# Side-chain replacements in a nanobody against an archaeal dihydroneopterin aldolase

Target, dihydroneopterin aldolase: MDKIILQECSFQAHIGVSDDERNTKQEILIDIELHTDITKAAESDNIDDTINYSAVHSLIKEKIDEKPYKLLETLAEELVTTLFTQFSVEKVTIRVMKSLPKKNIKYAAVEIERAK

Starting nanobody: QVQLVESGGGSVQAGGSLRLSCAASGNTVSSYNVGWFRQAPGKEREGVAALLTGAGTTYYADSVKGRFTVSLDNAKNTVYLQMNSLKPEDTALYYCAAVELGKLRNPLSEKSFDYWGQGTQVTVSA

Predicted starting complex, target first:
């Protein structure tokens, strides 16, 4: 199945298990794969025949800004649910990444995949 | 099938306000993403605003940002478009449109929407 990819989308988020971490915005990176048929858009060369990935990005930003999160797992699951609720996609793969430089870890991530 | 009826159009002076209503029947409006579109004489129909009811997310065309607000009243099964600081270039026939949740592609594109009202006229005098 064809897919649309949004790679290394940067967001500022209130996320973390400890109150101190969660109360300060930090950068997270999100990779998104939207599995959908792109054949019609490829034939028509018309943005109206594909999923508008700028609209997808805006929706994700709004969900991240809506509330704080403790776990990457919770954020990832809520984002996937929101994308399925709104957009015409067959499968979504999402990876949410957080930097852990003080623990000598470049980043920790959760990746989930859900299909209709 | 959802049926949509727009109301609240009329004539106003530049700088004035109007509130359009999109009353839904046949289904609950919260089962749909709703968009507002407009068509001025001799121009193509353009997206104005959208409400993604499942997420509560709104989208606005750049030409109306900060002036127009879309909202939902579930109890009345109605979506509103509040239009403030109206300009003569806002003169158009305004339509509401709907598409089922999970079927949206582009919130400001008329091709994303399957169900349409008949429109309500808005006229803004200089």
């Amino acid at each position: 199945m064809d897919k649309i990819i949004l790679q290394e989308c940067s967001f500022q988020a209130h996320i973390g298990v400890s109150d101190d971490e969660r109360n300060t915005k930090q950068e997270i990176l999100i990779d998104i794969e939207l599995h959908t048929d792109i054949t019609k858009a490829a034939e028509s060369d018309n943005i109206d025949d594909t999923i508008n990935y700028s609209a997808v990005h805006s929706l994700i930003k709004e969900k991240i800004d809506e509330k704080p999160y403790k776990l990457l797992e919770t954020l990832a699951e809520e984002l996937v649910t929101t994308l399925f609720t709104q957009f015409s996609v067959e499968k979504v793969t999402i990876r949410v990444m957080k930097s852990l430089p003080k623990k000598n870890i470049k980043y920790a991530a959760v990746e989930i995949e859900r299909a209709k | 099938q959802v049926q949509l009826v727009e109301s609240g159009g009329g004539s106003v002076q530049a700088g004035g306000s109007l509130r359009l209503s999109c009353a839904a029947s046949g289904n609950t409006v919260s089962s749909y993403n709703v968009g507002w579109f407009r068509q001025a004489p001799g121009k193509e129909r353009e997206g104005v605003a959208a409400l993604l009811t499942g997420a509560g997310t709104t989208y606005y065309a750049d030409s109306v940002k900060g002036r127009f607000t879309v909202s939902l009243d579930n109890a009345k099964n109605t979506v509103y478009l509040q239009m403030n600081s109206l300009k003569p270039e806002d003169t158009a026939l305004y339509y509401c449109a709907a598409v089922e949740l999970g079927k949206l592609r582009n919130p400001l594109s008329e091709k994303s929407f399957d169900y349409w009202g008949q429109g309500t006229q808005v006229t803004v005098s200089a």

The site on the target combined helical residues, including Asp48, Ala55, Leu59, Glu62, Thr81, Thr82, Thr85 and Gln86, with loop residues such as Thr50, Ile51, Asn52, Phe87 and Ser88. Both chains are numbered sequentially, without an antibody numbering scheme.

All structures were modeled, and every verdict on binding is a prediction from a scored interface, not a measurement. Each mutant carried one replacement in the nanobody and was compared with the reference, the best design up to that point.

## Pro107Phe

The starting nanobody had no reliable modeled position on the target, so no contacts could be assigned to Pro107 in CDR3. Replacing it with phenylalanine was expected to hurt binding. The mutant's placement was also uncertain, leaving no contacts to explain the result.

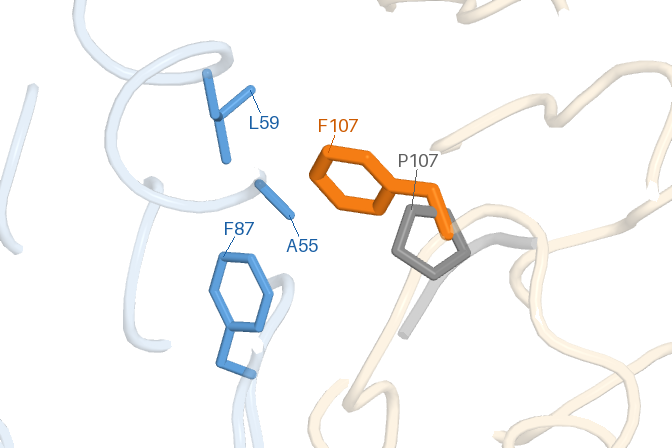
Pro107Phe with target Ala55, Leu59 and Phe87, showing the old side chain in gray, the new one in orange and target residues in blue. Here and below, any dashes link polar atoms that lie close in one sampled model; the description keeps to bonds found in a majority of the models.

## Pro107Met

The same proline was next changed to flexible methionine. This mutant was inferior by the score and again lacked a dependable pose. Both replacements removed the ring that restrains the backbone, a possible common cause.

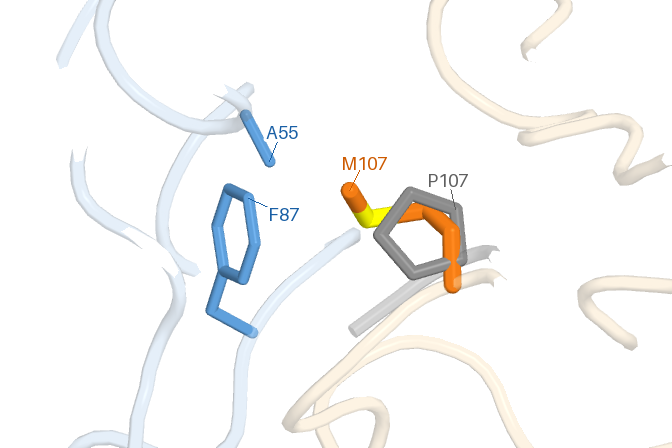
Pro107Met with target Ala55 and Phe87.

## Leu52Ile

Leu52 in CDR2, likewise without assignable contacts, became its isomer isoleucine. The mutant was predicted to bind worse. With neither design securely placed, the cause was unclear, and the starting sequence remained the reference.

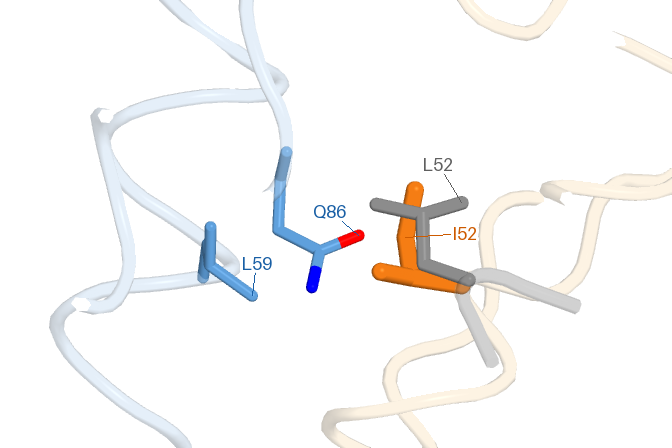
Leu52Ile with target Leu59 and Gln86.

## Thr57Val

Valine replaced Thr57 in CDR2, whose partners were also unknown, exchanging a hydroxyl for a methyl group. The change was expected to help, and the mutant became the reference. The nanobody now took up a well-defined pose, with Val57 against target Leu59 and Glu62. A nonpolar group probably suited the leucine and the hydrocarbon portion of the glutamate better than a hydroxyl did.

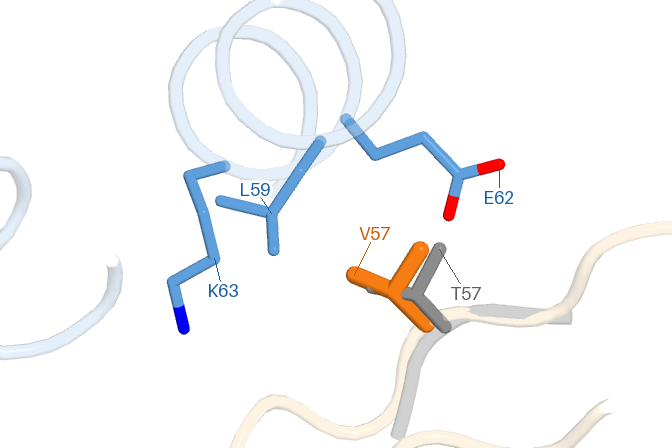
Thr57Val with target Leu59, Glu62 and Lys63.

## Arg105Lys

Arg105 in CDR3 rested on target Thr50 and Ile51 and formed a backbone-to-backbone hydrogen bond with target Asn52. Lysine in its place left predicted binding essentially unchanged and was not adopted. All these contacts persisted, suggesting that none required arginine's guanidinium group.

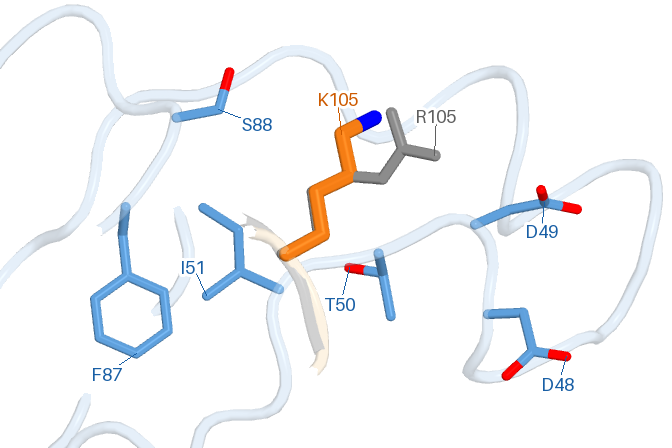
Arg105Lys with target Asp48, Asp49, Thr50, Ile51, Phe87 and Ser88.

## Gly54Phe

Gly54 in CDR2, which only grazed target Gln86, was replaced with phenylalanine. This mutant was predicted to bind far better and took over as the reference. The ring lay against target Thr81, Thr82 and Thr85, while the backbones of nanobody Phe54 and Ala55 both gained hydrogen bonds to target Gln86. Threonines carry methyl groups as well as hydroxyls, so the cluster probably offered the ring a partly nonpolar surface that glycine had left uncovered.

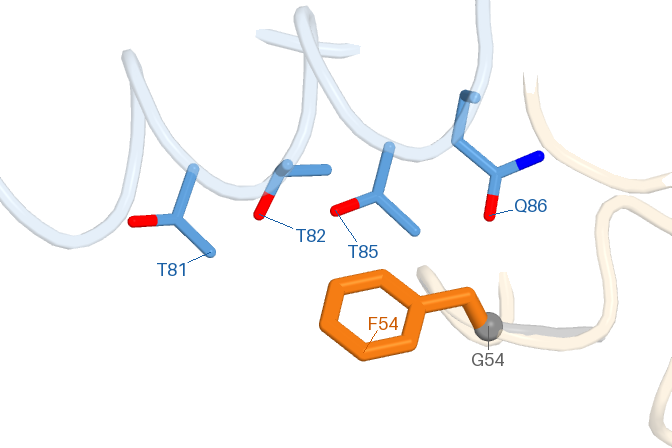
Gly54Phe with target Thr81, Thr82, Thr85 and Gln86.

## Tyr59Met

Nanobody Tyr59 in CDR2 touched target Ala55 and hydrogen-bonded to its backbone. Changing it to methionine made little difference to the score, so tyrosine stayed. Methionine lost the bond but contacted target Ala55, Ser58 and Leu59. Nanobody Leu52 also reached target Leu59 and Phe87, and Phe54 reached target Gln86. The added packing may have offset the missing bond.

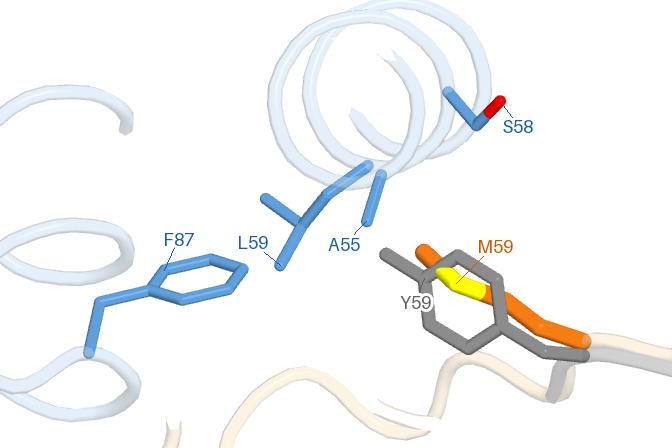
Tyr59Met with target Ala55, Ser58, Leu59 and Phe87.

## Pro107Ile

Pro107, now seen to sit against target Ala55, was changed to isoleucine. The replacement was expected to hurt severely and was discarded. Isoleucine still touched the alanine, but nanobody Tyr59 left it, instead contacting target Ser58 and bonding to the backbone of target Leu59. Nanobody Leu52 also met that leucine.

These shifts did not readily account for so large a penalty. Since phenylalanine and methionine had also scored below proline, its compact, rigid ring may have been needed to shape CDR3.

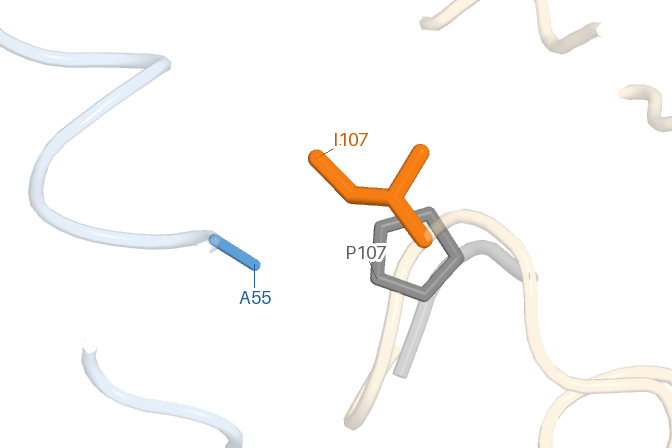
Pro107Ile with target Ala55.

## Ser109Gly

Ser109 in CDR3 lay against target Asp48 and hydrogen-bonded to it. Removing the side chain gave a mutant that was superior by the score, and this became the reference. Gly109 scarcely contacted the aspartate, but nanobody Asn106 gained a hydrogen bond to it. The extra room or backbone freedom may have let the loop engage Asp48 more favorably through a neighboring residue.

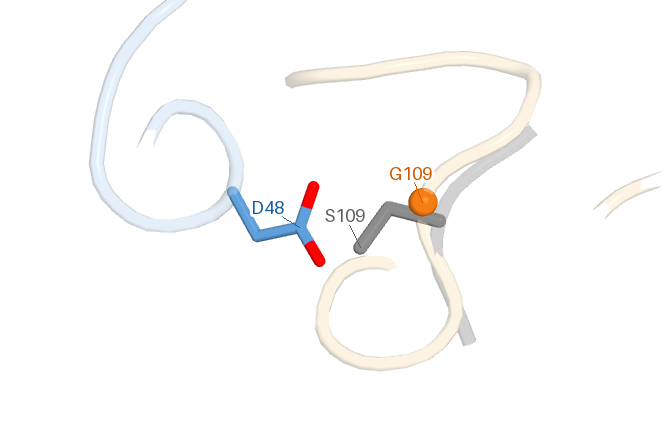
Ser109Gly with target Asp48.

## Phe54His

Phe54, which covered target Thr81, Thr82 and Thr85 and bonded through its backbone to target Gln86, was changed to histidine. Predicted binding was worse, so phenylalanine was kept. Histidine touched only Thr85 and lacked the backbone bond. Its smaller, more polar ring apparently could not span the threonine cluster.

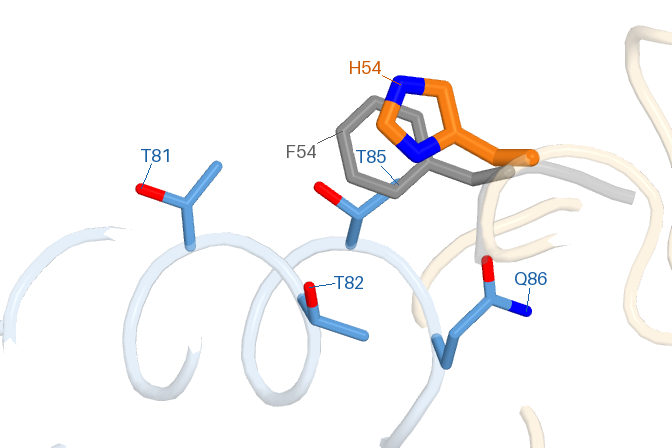
Phe54His with target Thr81, Thr82, Thr85 and Gln86.

## Leu52Tyr

Tyrosine replaced nanobody Leu52, which leaned on target Gln86. This was expected to hurt, and the reference stood. Tyr52 actually made more contacts, touching target Leu59, Gln86 and Phe87 and bonding to the backbone of target Ala55. However, nanobody Tyr59 lost its own bond to that backbone as it met target Ser58, and nanobody Ala55 no longer packed against target Gln86. The larger ring may have displaced its neighbors. Together with the isoleucine result, this suggested a preference for leucine's particular shape.

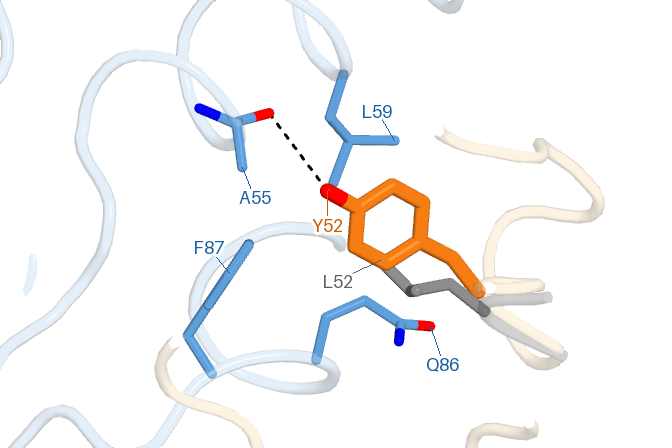
Leu52Tyr with target Ala55, Leu59, Gln86 and Phe87.

## Phe113Tyr

Phe113 in CDR3 had no consistent contact with the target. Conversion to tyrosine was predicted to be roughly neutral and was not carried forward. Tyrosine also stayed clear of the target, so its hydroxyl presumably had nothing to add to the interface.

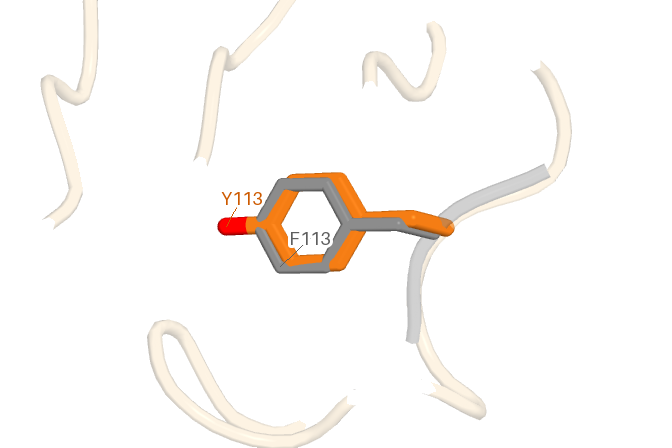
Phe113Tyr, with no target residue near enough to be drawn.

## Arg105Asn

Arg105, still in contact with target Thr50, Ile51 and Asn52, was changed to short, uncharged asparagine. The mutant scored about level with the reference, which was retained. Asn105 kept the Thr50 contact and the backbone bond with Asn52, lost Ile51, and bonded to the backbone of target Asp48. Elsewhere, nanobody Leu104 lost a backbone bond with target Gln86, while nanobody Lys111 was no longer close to the similarly charged target Lys40. Gains and losses may have canceled, and positive charge at position 105 appeared dispensable.

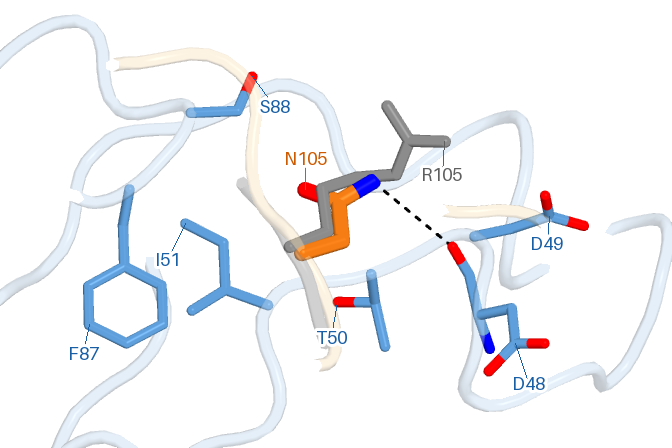
Arg105Asn with target Asp48, Asp49, Thr50, Ile51, Phe87 and Ser88.

## Leu101Gly

Leu101 in CDR3, which only brushed target Thr85 and Gln86, was replaced with glycine. The mutant was predicted to bind far worse and was set aside. Gly101 still skimmed Thr85, but the main losses lay in CDR2. Phe54 left target Thr82, and the backbones of nanobody Phe54 and Ala55 both lost their bonds to target Gln86. Leucine probably supported the neighboring loop, a role its slight direct contacts did not reveal.

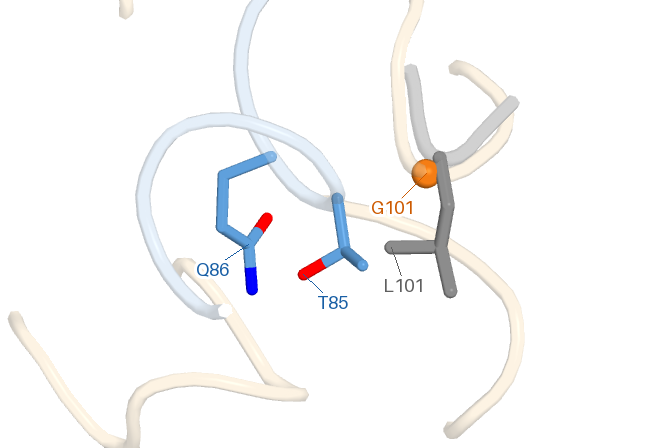
Leu101Gly with target Thr85 and Gln86.

## Phe54Gly

Phe54, lying across the three target threonines, was returned to glycine, this time with Gly109 present. The mutant was inferior by the score and was not kept. Gly54 preserved the backbone bond to target Gln86 but lost all the threonine packing. This supported the inference that the ring contributed in its own right.

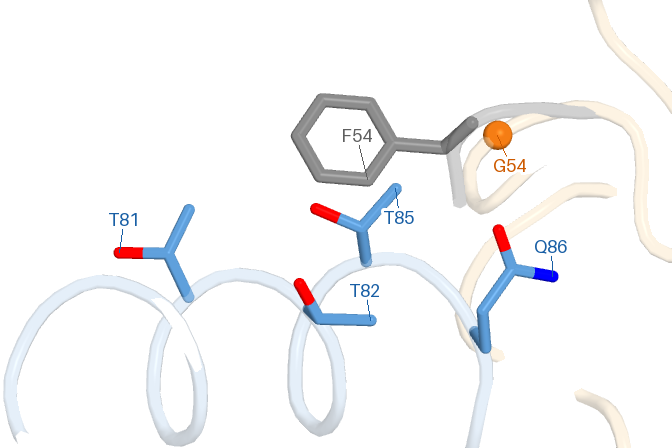
Phe54Gly with target Thr81, Thr82, Thr85 and Gln86.

## The resulting design

The best design combined Gly54Phe, Thr57Val and Ser109Gly. It was predicted to bind far better than the starting nanobody, and its interface was modeled with confidence.

Final nanobody: QVQLVESGGGSVQAGGSLRLSCAASGNTVSSYNVGWFRQAPGKEREGVAALLTFAGVTYYADSVKGRFTVSLDNAKNTVYLQMNSLKPEDTALYYCAAVELGKLRNPLGEKSFDYWGQGTQVTVSA

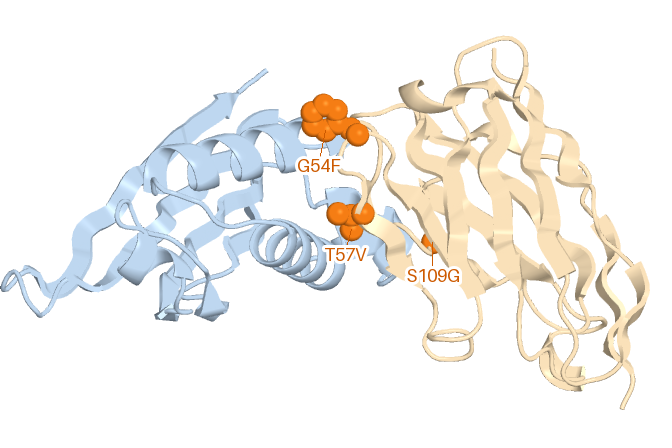
The whole final complex, with the target in pale blue, the nanobody in pale orange and the side chains that differ from the start as orange spheres.

## What the predictions favor at this site

Target Gln86 was the hub of the modeled interface, hydrogen-bonding with nanobody Asn33 and the backbones of nanobody Phe54, Ala55, Gly102 and Leu104. Around it, the predictions favored a large nonpolar ring at nanobody position 54 to cover the threonine cluster, leucine at 52, and a small hydrophobic side chain at 57 against target Glu62.

In CDR3, they favored leucine at 101, apparently as a support for CDR2, and proline at 107 against target Ala55. Glycine was preferred at 109, with Asn106 bonding to target Asp48 and Asn52, while nanobody Lys111 formed a salt bridge with target Asp49. Nanobody positions 59, 105 and 113 tolerated the alternatives tried.

The changes to avoid, by these predictions, were replacing Pro107, removing the Leu101 side chain, putting a smaller or more polar residue at 54, and enlarging or rebranching Leu52.